# Substitutions in a minibinder against an EthD domain-containing protein

An arginine projects from a helix amid the largely nonpolar binding site of the target, an EthD domain-containing protein from Mesorhizobium. A 79-residue minibinder meets this site with its first strand, the preceding loop and its first helix.

Target sequence: MARLVALYKTPKDVVAFDRYYVSTHIPLAKAIPGLRKYEISDGGVHSPGGASGYHLVATLYFDSVADIQAALASPEGRATAADLGNFADGGVELMLFETREV

Starting binder sequence: SRPPRFIILVTVEKLPPGDPRESVYRLRLVARDGGDVVDLEKIVVVVASFSSKQTWAVLLEEFLKMFSEALRRLEEARQ

Structure prediction before any mutation:
Amino acid sequence: MARLVALYKTPKDVVAFDRYYVSTHIPLAKAIPGLRKYEISDGGVHSPGGASGYHLVATLYFDSVADIQAALASPEGRATAADLGNFADGGVELMLFETREV
Amino acid sequence: SRPPRFIILVTVEKLPPGDPRESVYRLRLVARDGGDVVDLEKIVVVVASFSSKQTWAVLLEEFLKMFSEALRRLEEARQ
Repeated sequence: MARLVALYKTPKDVVAFDRYYVSTHIPLAKAIPGLRKYEISDGGVHSPGGASGYHLVATLYFDSVADIQAALASPEGRATAADLGNFADGGVELMLFETREV
Repeated sequence: SRPPRFIILVTVEKLPPGDPRESVYRLRLVARDGGDVVDLEKIVVVVASFSSKQTWAVLLEEFLKMFSEALRRLEEARQ
């Protein structure tokens, strides 16, 4: 099991971000090959020390890191990555990792 | 032997350009498989008039090259 986690930093206009993300970006990302599950944070992204600096956290589920690599190299993955420039003006960080059940 | 277990952190940082006709980005990829670590950095320069879509397309291509290289190095370290 593997995850690609996208951490979106606070954008200039949170309402515009949310509208574009839901209407345009999510449908593009759903087309990515090998995607098993797709979750986003519901409501604010909180930190015990105060403002987290993040507006939205997306978790995309894949079978392996190799499958994530193939997904990002696909036409659909490339289109999704290119779309980031249309809404992620606060920036985005990516984390990729394999998981095991404990 | 087990398949590699990767933890990969990717950051993209926009840097101040020396030339106003350019946009400059630092891509950093840190990949880890147990005790083995690959830490790659690349400075990417694009034309400042590129659309955001054009810019992110370039950044993805460079990231994919870095991703492939990091995985290759980690696989070699296992051998």

All structures, and the effect of every substitution, are computed rather than measured. Residues belong to the binder unless marked as the target's.

(1) The helix substitution p.Ala57Lys leaves predicted binding about the same and is not kept. Ala57 has no stable contact, and lysine only grazes target Ala82, so the added length and charge appear to find no partner.

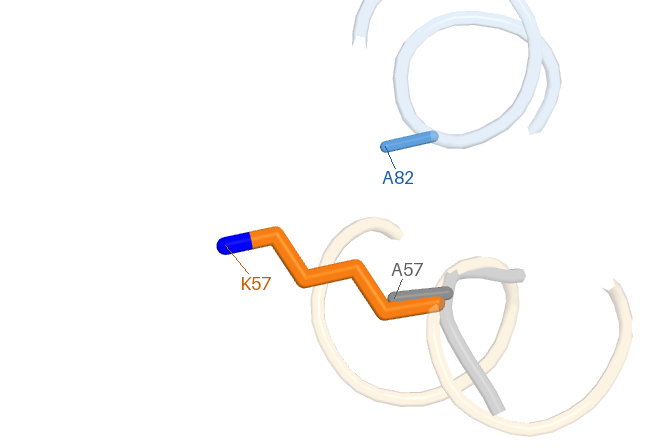
p.Ala57Lys beside target Ala82, with the old side chain in gray, the new one in orange and target residues in blue. These views use one predicted model apiece and draw its polar contacts as dashes; the description keeps to bonds found in a majority of the models.

(2) The variant p.Phe6Asn/p.Phe67Gln/p.Leu71Gln ranks far worse than the start. Originally, loop residue Phe6 rests on target Val65, helix residue Phe67 covers target Val65, Gln69 and Leu96, and Leu71 brushes target Gln69. The variant cannot be placed reliably, plausibly because polar amides suit this mostly hydrophobic patch poorly.

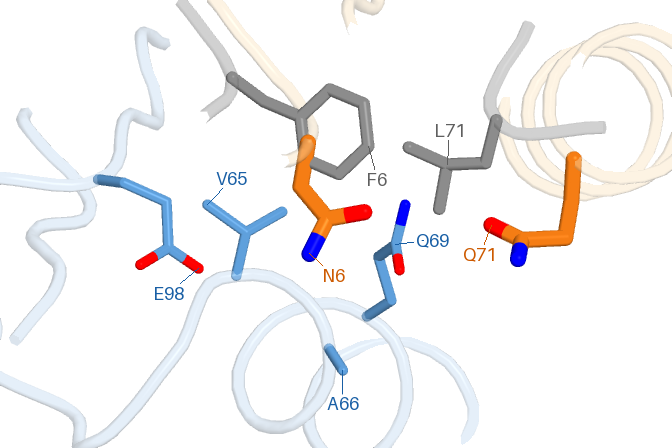
p.Phe6Asn/p.Leu71Gln with target Val65, Ala66, Gln69 and Glu98.

(3) With p.Arg5Lys/p.Glu61Gln/p.Phe67Val, computed binding goes down. The binding mode becomes uncertain, so any explanation rests on the old contacts. Lysine retains the loop's positive charge, which lay near target Arg100, glutamine cannot form the helix's salt bridge to target Arg78, and valine offers less surface than Phe67. Their separate costs are unknown.

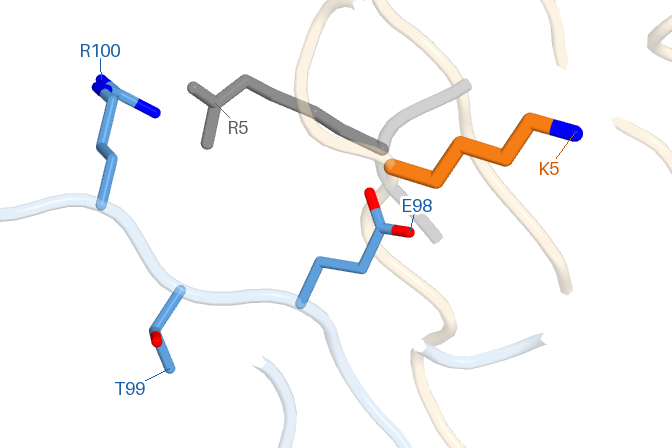
p.Arg5Lys with target Glu98, Thr99 and Arg100.

(4) The helix substitution p.Leu60Trp is predicted to strengthen binding and gives the best design so far. Leucine lies against target Arg78 and Ala81. Tryptophan keeps both, reaches target Leu72 and Leu94, and hydrogen-bonds to the backbone of that Leu72. Its large ring and NH donor seem well suited to the space between the target's helices and sheet. Glu61, Phe67 and Leu71 also gain packing, against target Arg78, Leu72 and Gln69 respectively.

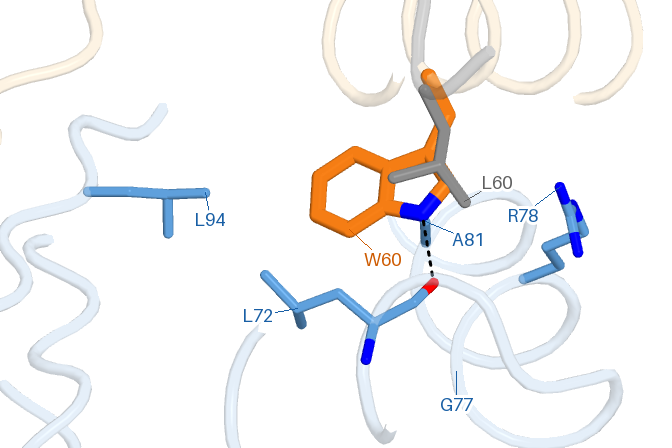
p.Leu60Trp among target Leu72, Gly77, Arg78, Ala81 and Leu94.

(5) In the strand, p.Val10Phe ranks better and is carried forward. Both residues pair with target Leu94 through backbone hydrogen bonding and pack against it. The partner is unchanged, but the larger ring may bury that leucine more fully.

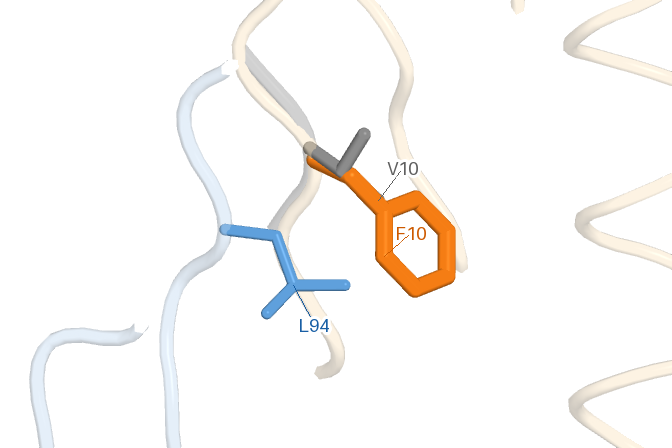
p.Val10Phe beside target Leu94.

(6) The pair p.Pro4Glu/p.Phe10Leu underperforms the best design so far in silico. Loop residue Pro4 hardly meets target Glu98, whereas glutamate brings a like charge close to it. Leu10 retains the backbone pairing and packing with target Leu94. Repulsion, the loss of the ring, or both could be responsible.

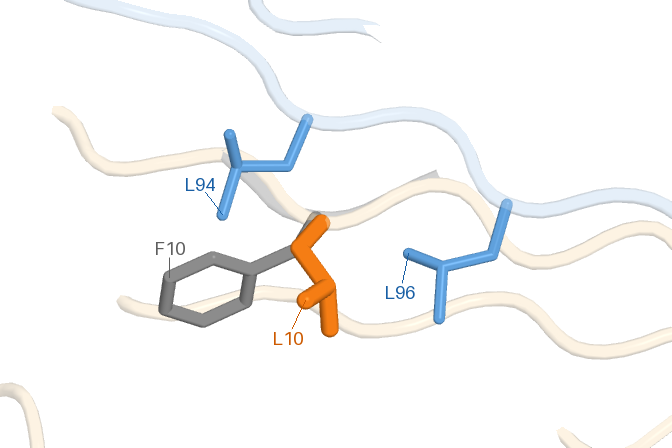
p.Phe10Leu with target Leu94 and Leu96.

(7) The combination p.Leu9Phe/p.Leu64Pro/p.Leu71Phe is predicted to weaken binding greatly. Beforehand, strand residue Leu9 contacts target Met95, while in the helix Leu64 meets target Leu72 and Ala73, and Leu71 meets target Val65 and Gln69. No dependable arrangement emerges afterward. Proline, which disrupts helical hydrogen bonding, is a likely cause, although it is not tested alone.

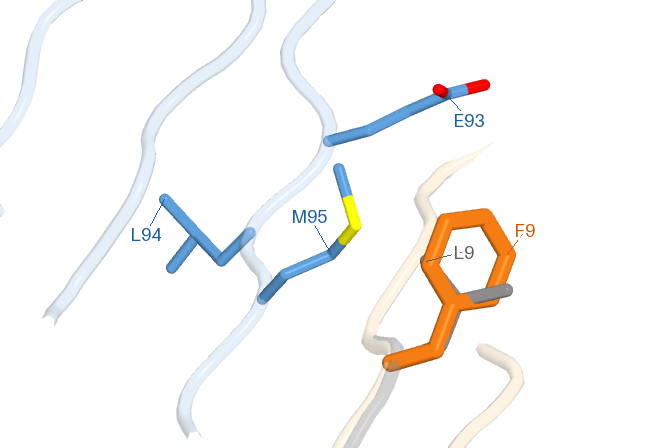
p.Leu9Phe with target Glu93, Leu94 and Met95.

(8) On its own, p.Trp60Phe comes out behind in the prediction. Phenylalanine still touches target Leu72, Arg78 and Ala81, but loses the hydrogen bond and the reach to target Leu94. Trp56 also loses its contact with target Ala82. An aromatic ring alone apparently does not replace the indole, and Trp60 stays.

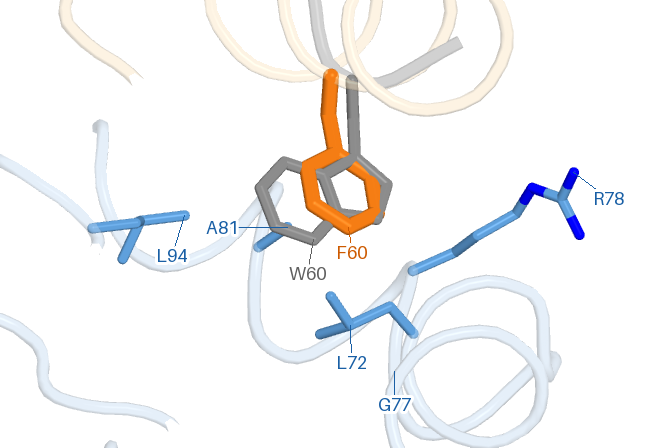
p.Trp60Phe among target Leu72, Gly77, Arg78, Ala81 and Leu94.

(9) With p.Phe6Ile/p.Ser52Gly, computed binding goes up, and both substitutions are kept. Ile6 preserves the contact with target Val65 and the backbone pairing with target Glu98, trading packing on that glutamate for further hydrogen bonding from its own backbone. In the helix, Gly52 gives up serine's hydrogen bond to the backbone of target Gly85 and only skims target Ala82 and Gly85. Neither change can be credited alone.

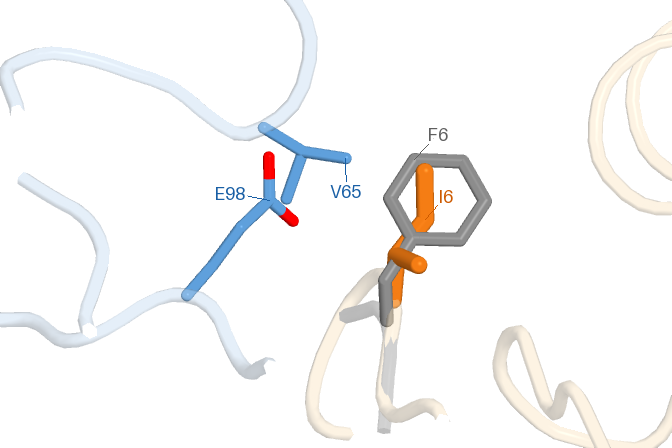
p.Phe6Ile with target Val65 and Glu98.

(10) The variant p.Ile6Phe/p.Ile8Val/p.Lys53Gln ranks about level with the best design so far and is set aside. Phe6 regains packing on target Glu98, and Val8 preserves the strand's pairing and packing with target Leu96. In the helix, Gln53 stays against target Ala82 and adds a hydrogen bond to target Asn86, while Phe67 loses target Val65. These effects may be small or may cancel.

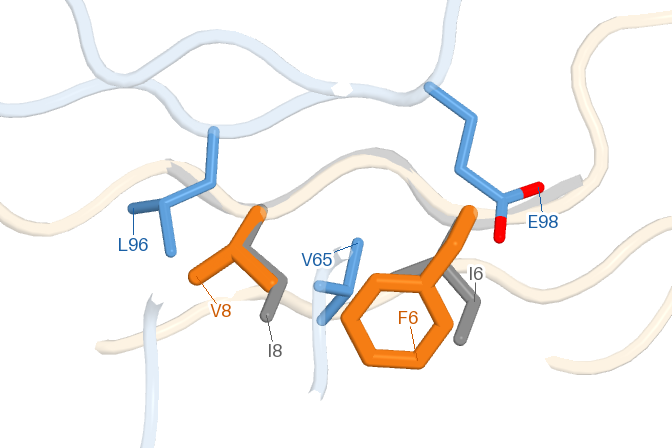
p.Ile6Phe/p.Ile8Val with target Val65, Leu96 and Glu98.

(11) The helix substitution p.Trp56Val ranks worse. Tryptophan spans target Ala82, Leu84, Gly85 and Val92, of which valine reaches only Ala82 and Gly85. The shorter side chain probably leaves hydrophobic surface uncovered.

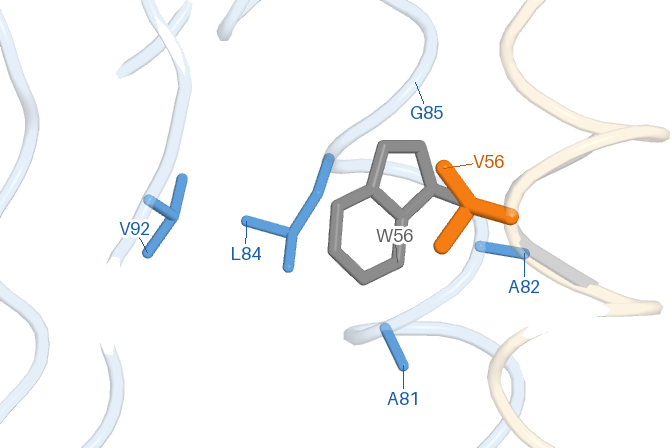
p.Trp56Val among target Ala81, Ala82, Leu84, Gly85 and Val92.

(12) With p.Trp60Phe/p.Phe67Leu, predicted binding is essentially unchanged, and neither is retained. Phe60 again lacks the hydrogen bond to target Leu72 and the contact with target Leu94. Leu67 keeps target Gln69 and Leu96 but not Val65, and Pro4 gains packing on target Glu98. Since p.Trp60Phe alone ranks worse in trial 8, Leu67 may compensate, although the backgrounds differ.

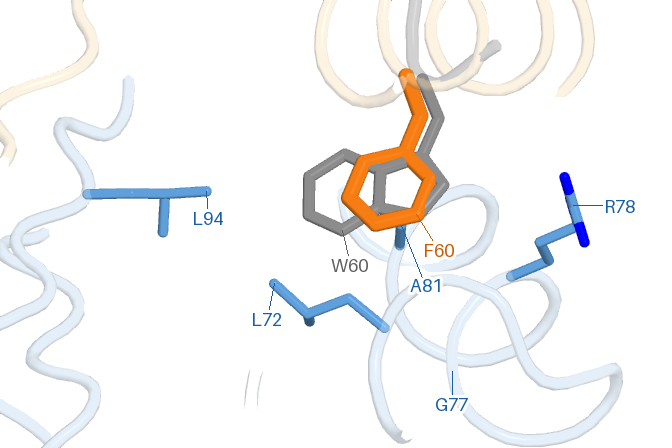
p.Trp60Phe with target Leu72, Gly77, Arg78, Ala81 and Leu94.

(13) The pair p.Arg2Ala/p.Gly52Asn comes out behind in the prediction. Ala2 removes a positive loop charge near target Arg100 and makes no lasting contact. Asn52 restores packing and a hydrogen bond to the backbone of target Gly85, and Ile6 gains packing on target Glu98. These changes look favorable, so the contacts do not explain the result.

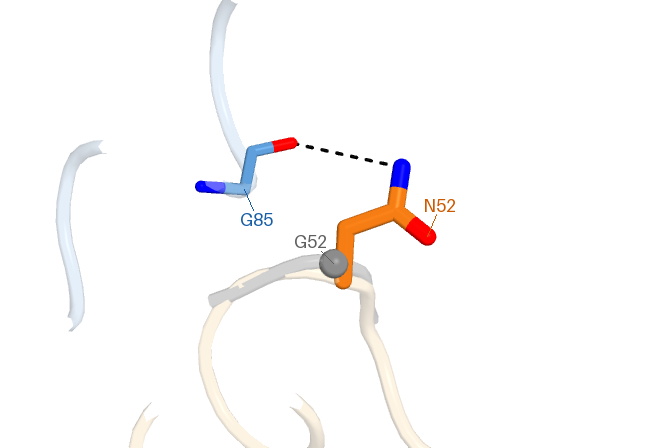
p.Gly52Asn beside target Gly85.

(14) Together, p.Leu9Val/p.Trp56Tyr underperform in silico. Val9 still rests on target Met95, and Ile6 picks up packing on target Glu98. Tyr56 holds target Ala82, Leu84 and Gly85 but misses Val92. That shorter reach echoes trial 11, though the strand substitution may also contribute.

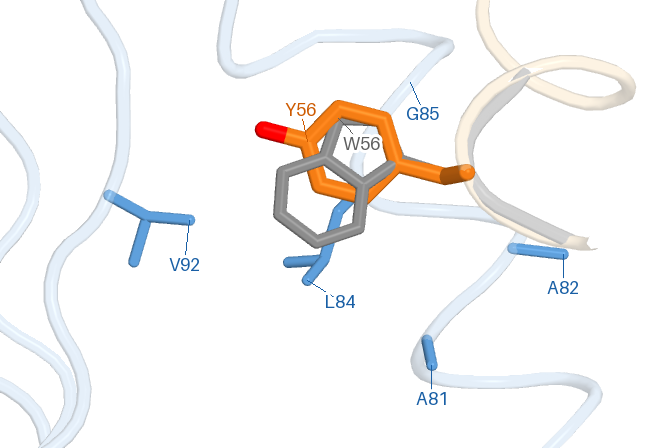
p.Trp56Tyr among target Ala81, Ala82, Leu84, Gly85 and Val92.

(15) The combination p.Ile6Lys/p.Phe63Arg/p.Ser68Leu ranks far worse. It puts charges where Ile6 meets target Val65 and where helix residue Phe63 meets target Leu72, and removes the Ser68 hydroxyl, which hydrogen-bonds to target Gln69. The resulting complex is too uncertain to read, but burying charge against nonpolar residues would probably be costly.

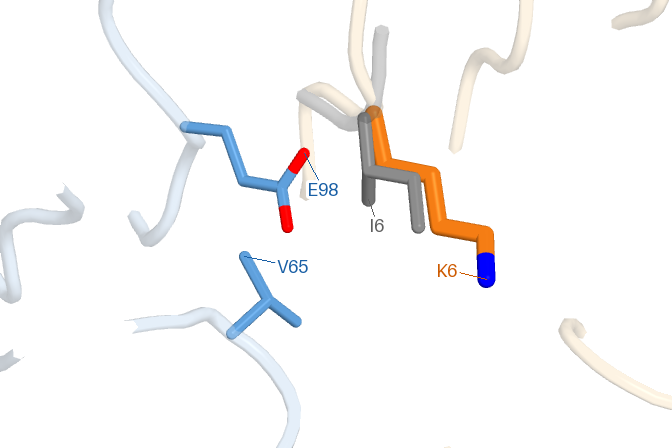
p.Ile6Lys with target Val65 and Glu98.

(16) With p.Trp56Asp, computed binding goes down sharply. Aspartate touches target Ala82 and hydrogen-bonds to the backbone of target Gly85, but the packing on target Leu84, Gly85 and Val92 is gone. A small charged group seems a poor match for this nonpolar surface, and a new contact between Phe67 and target Leu72 does not make up the loss.

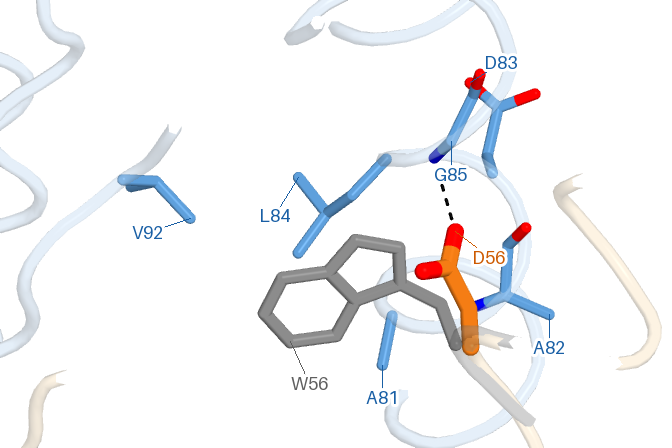
p.Trp56Asp among target Ala81, Ala82, Asp83, Leu84, Gly85 and Val92.

(17) The variant p.Ile6Tyr/p.Ile7Ala/p.Phe67Leu outperforms the best design so far in silico and is adopted. Tyr6 keeps the contact with target Val65 and the backbone pairing with target Glu98, without the extra hydrogen bonding of Ile6. Strand residue 7 only brushes target Leu96 and Phe97, before and after. Leu67 holds target Gln69 and Leu96 but releases Val65. A benefit from leucine would fit trial 12, but it is not isolated, and the contacts offer no clear reason for the gain.

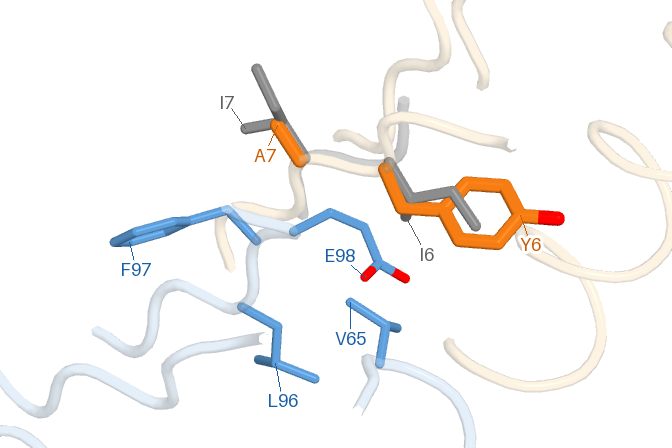
p.Ile6Tyr/p.Ile7Ala with target Val65, Leu96, Phe97 and Glu98.

The design from trial 17 is the best overall. It ranks far better than the start, has a confidently predicted interface, and carries p.Phe6Tyr/p.Ile7Ala/p.Val10Phe/p.Ser52Gly/p.Leu60Trp/p.Phe67Leu.

Final binder sequence: SRPPRYAILFTVEKLPPGDPRESVYRLRLVARDGGDVVDLEKIVVVVASFSGKQTWAVLWEEFLKMLSEALRRLEEARQ

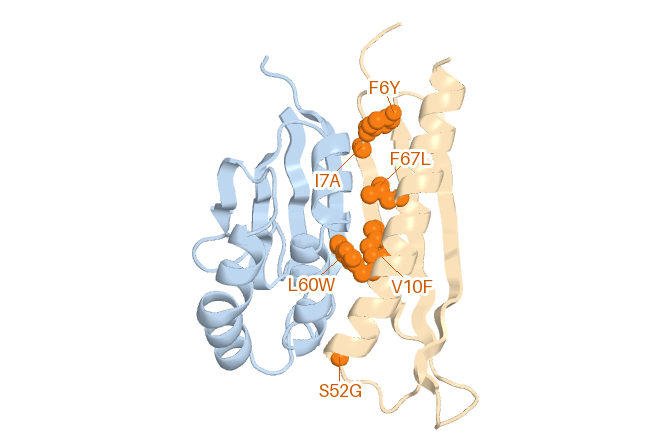
The final complex, with the target in pale blue, the binder in pale orange and side chains that differ from the start as orange spheres.

The predictions favor a binder that extends the target's sheet, with the backbone at positions 6, 8 and 10 paired to target Glu98, Leu96 and Leu94, and that lays a hydrophobic helix face alongside. Single substitutions support large aromatic side chains at three positions: Phe10 over target Leu94, Trp56 reaching target Leu84 and Val92, and Trp60 bridging target Leu72 and Leu94 while donating a hydrogen bond.

The remaining preferences rest on combined changes and are less certain. Position 6 accommodates phenylalanine, isoleucine or tyrosine, and position 67 phenylalanine or leucine. The best design keeps nonpolar residues at 63, 64 and 71, small ones at 7 and 52, Glu61 opposite target Arg78, and Ser68 opposite target Gln69. The predictions disfavor smaller side chains at 56, especially aspartate, as well as variants that put proline in the helix or replace the hydrophobic residues facing target Val65, Leu72 and Leu96 with polar or charged ones.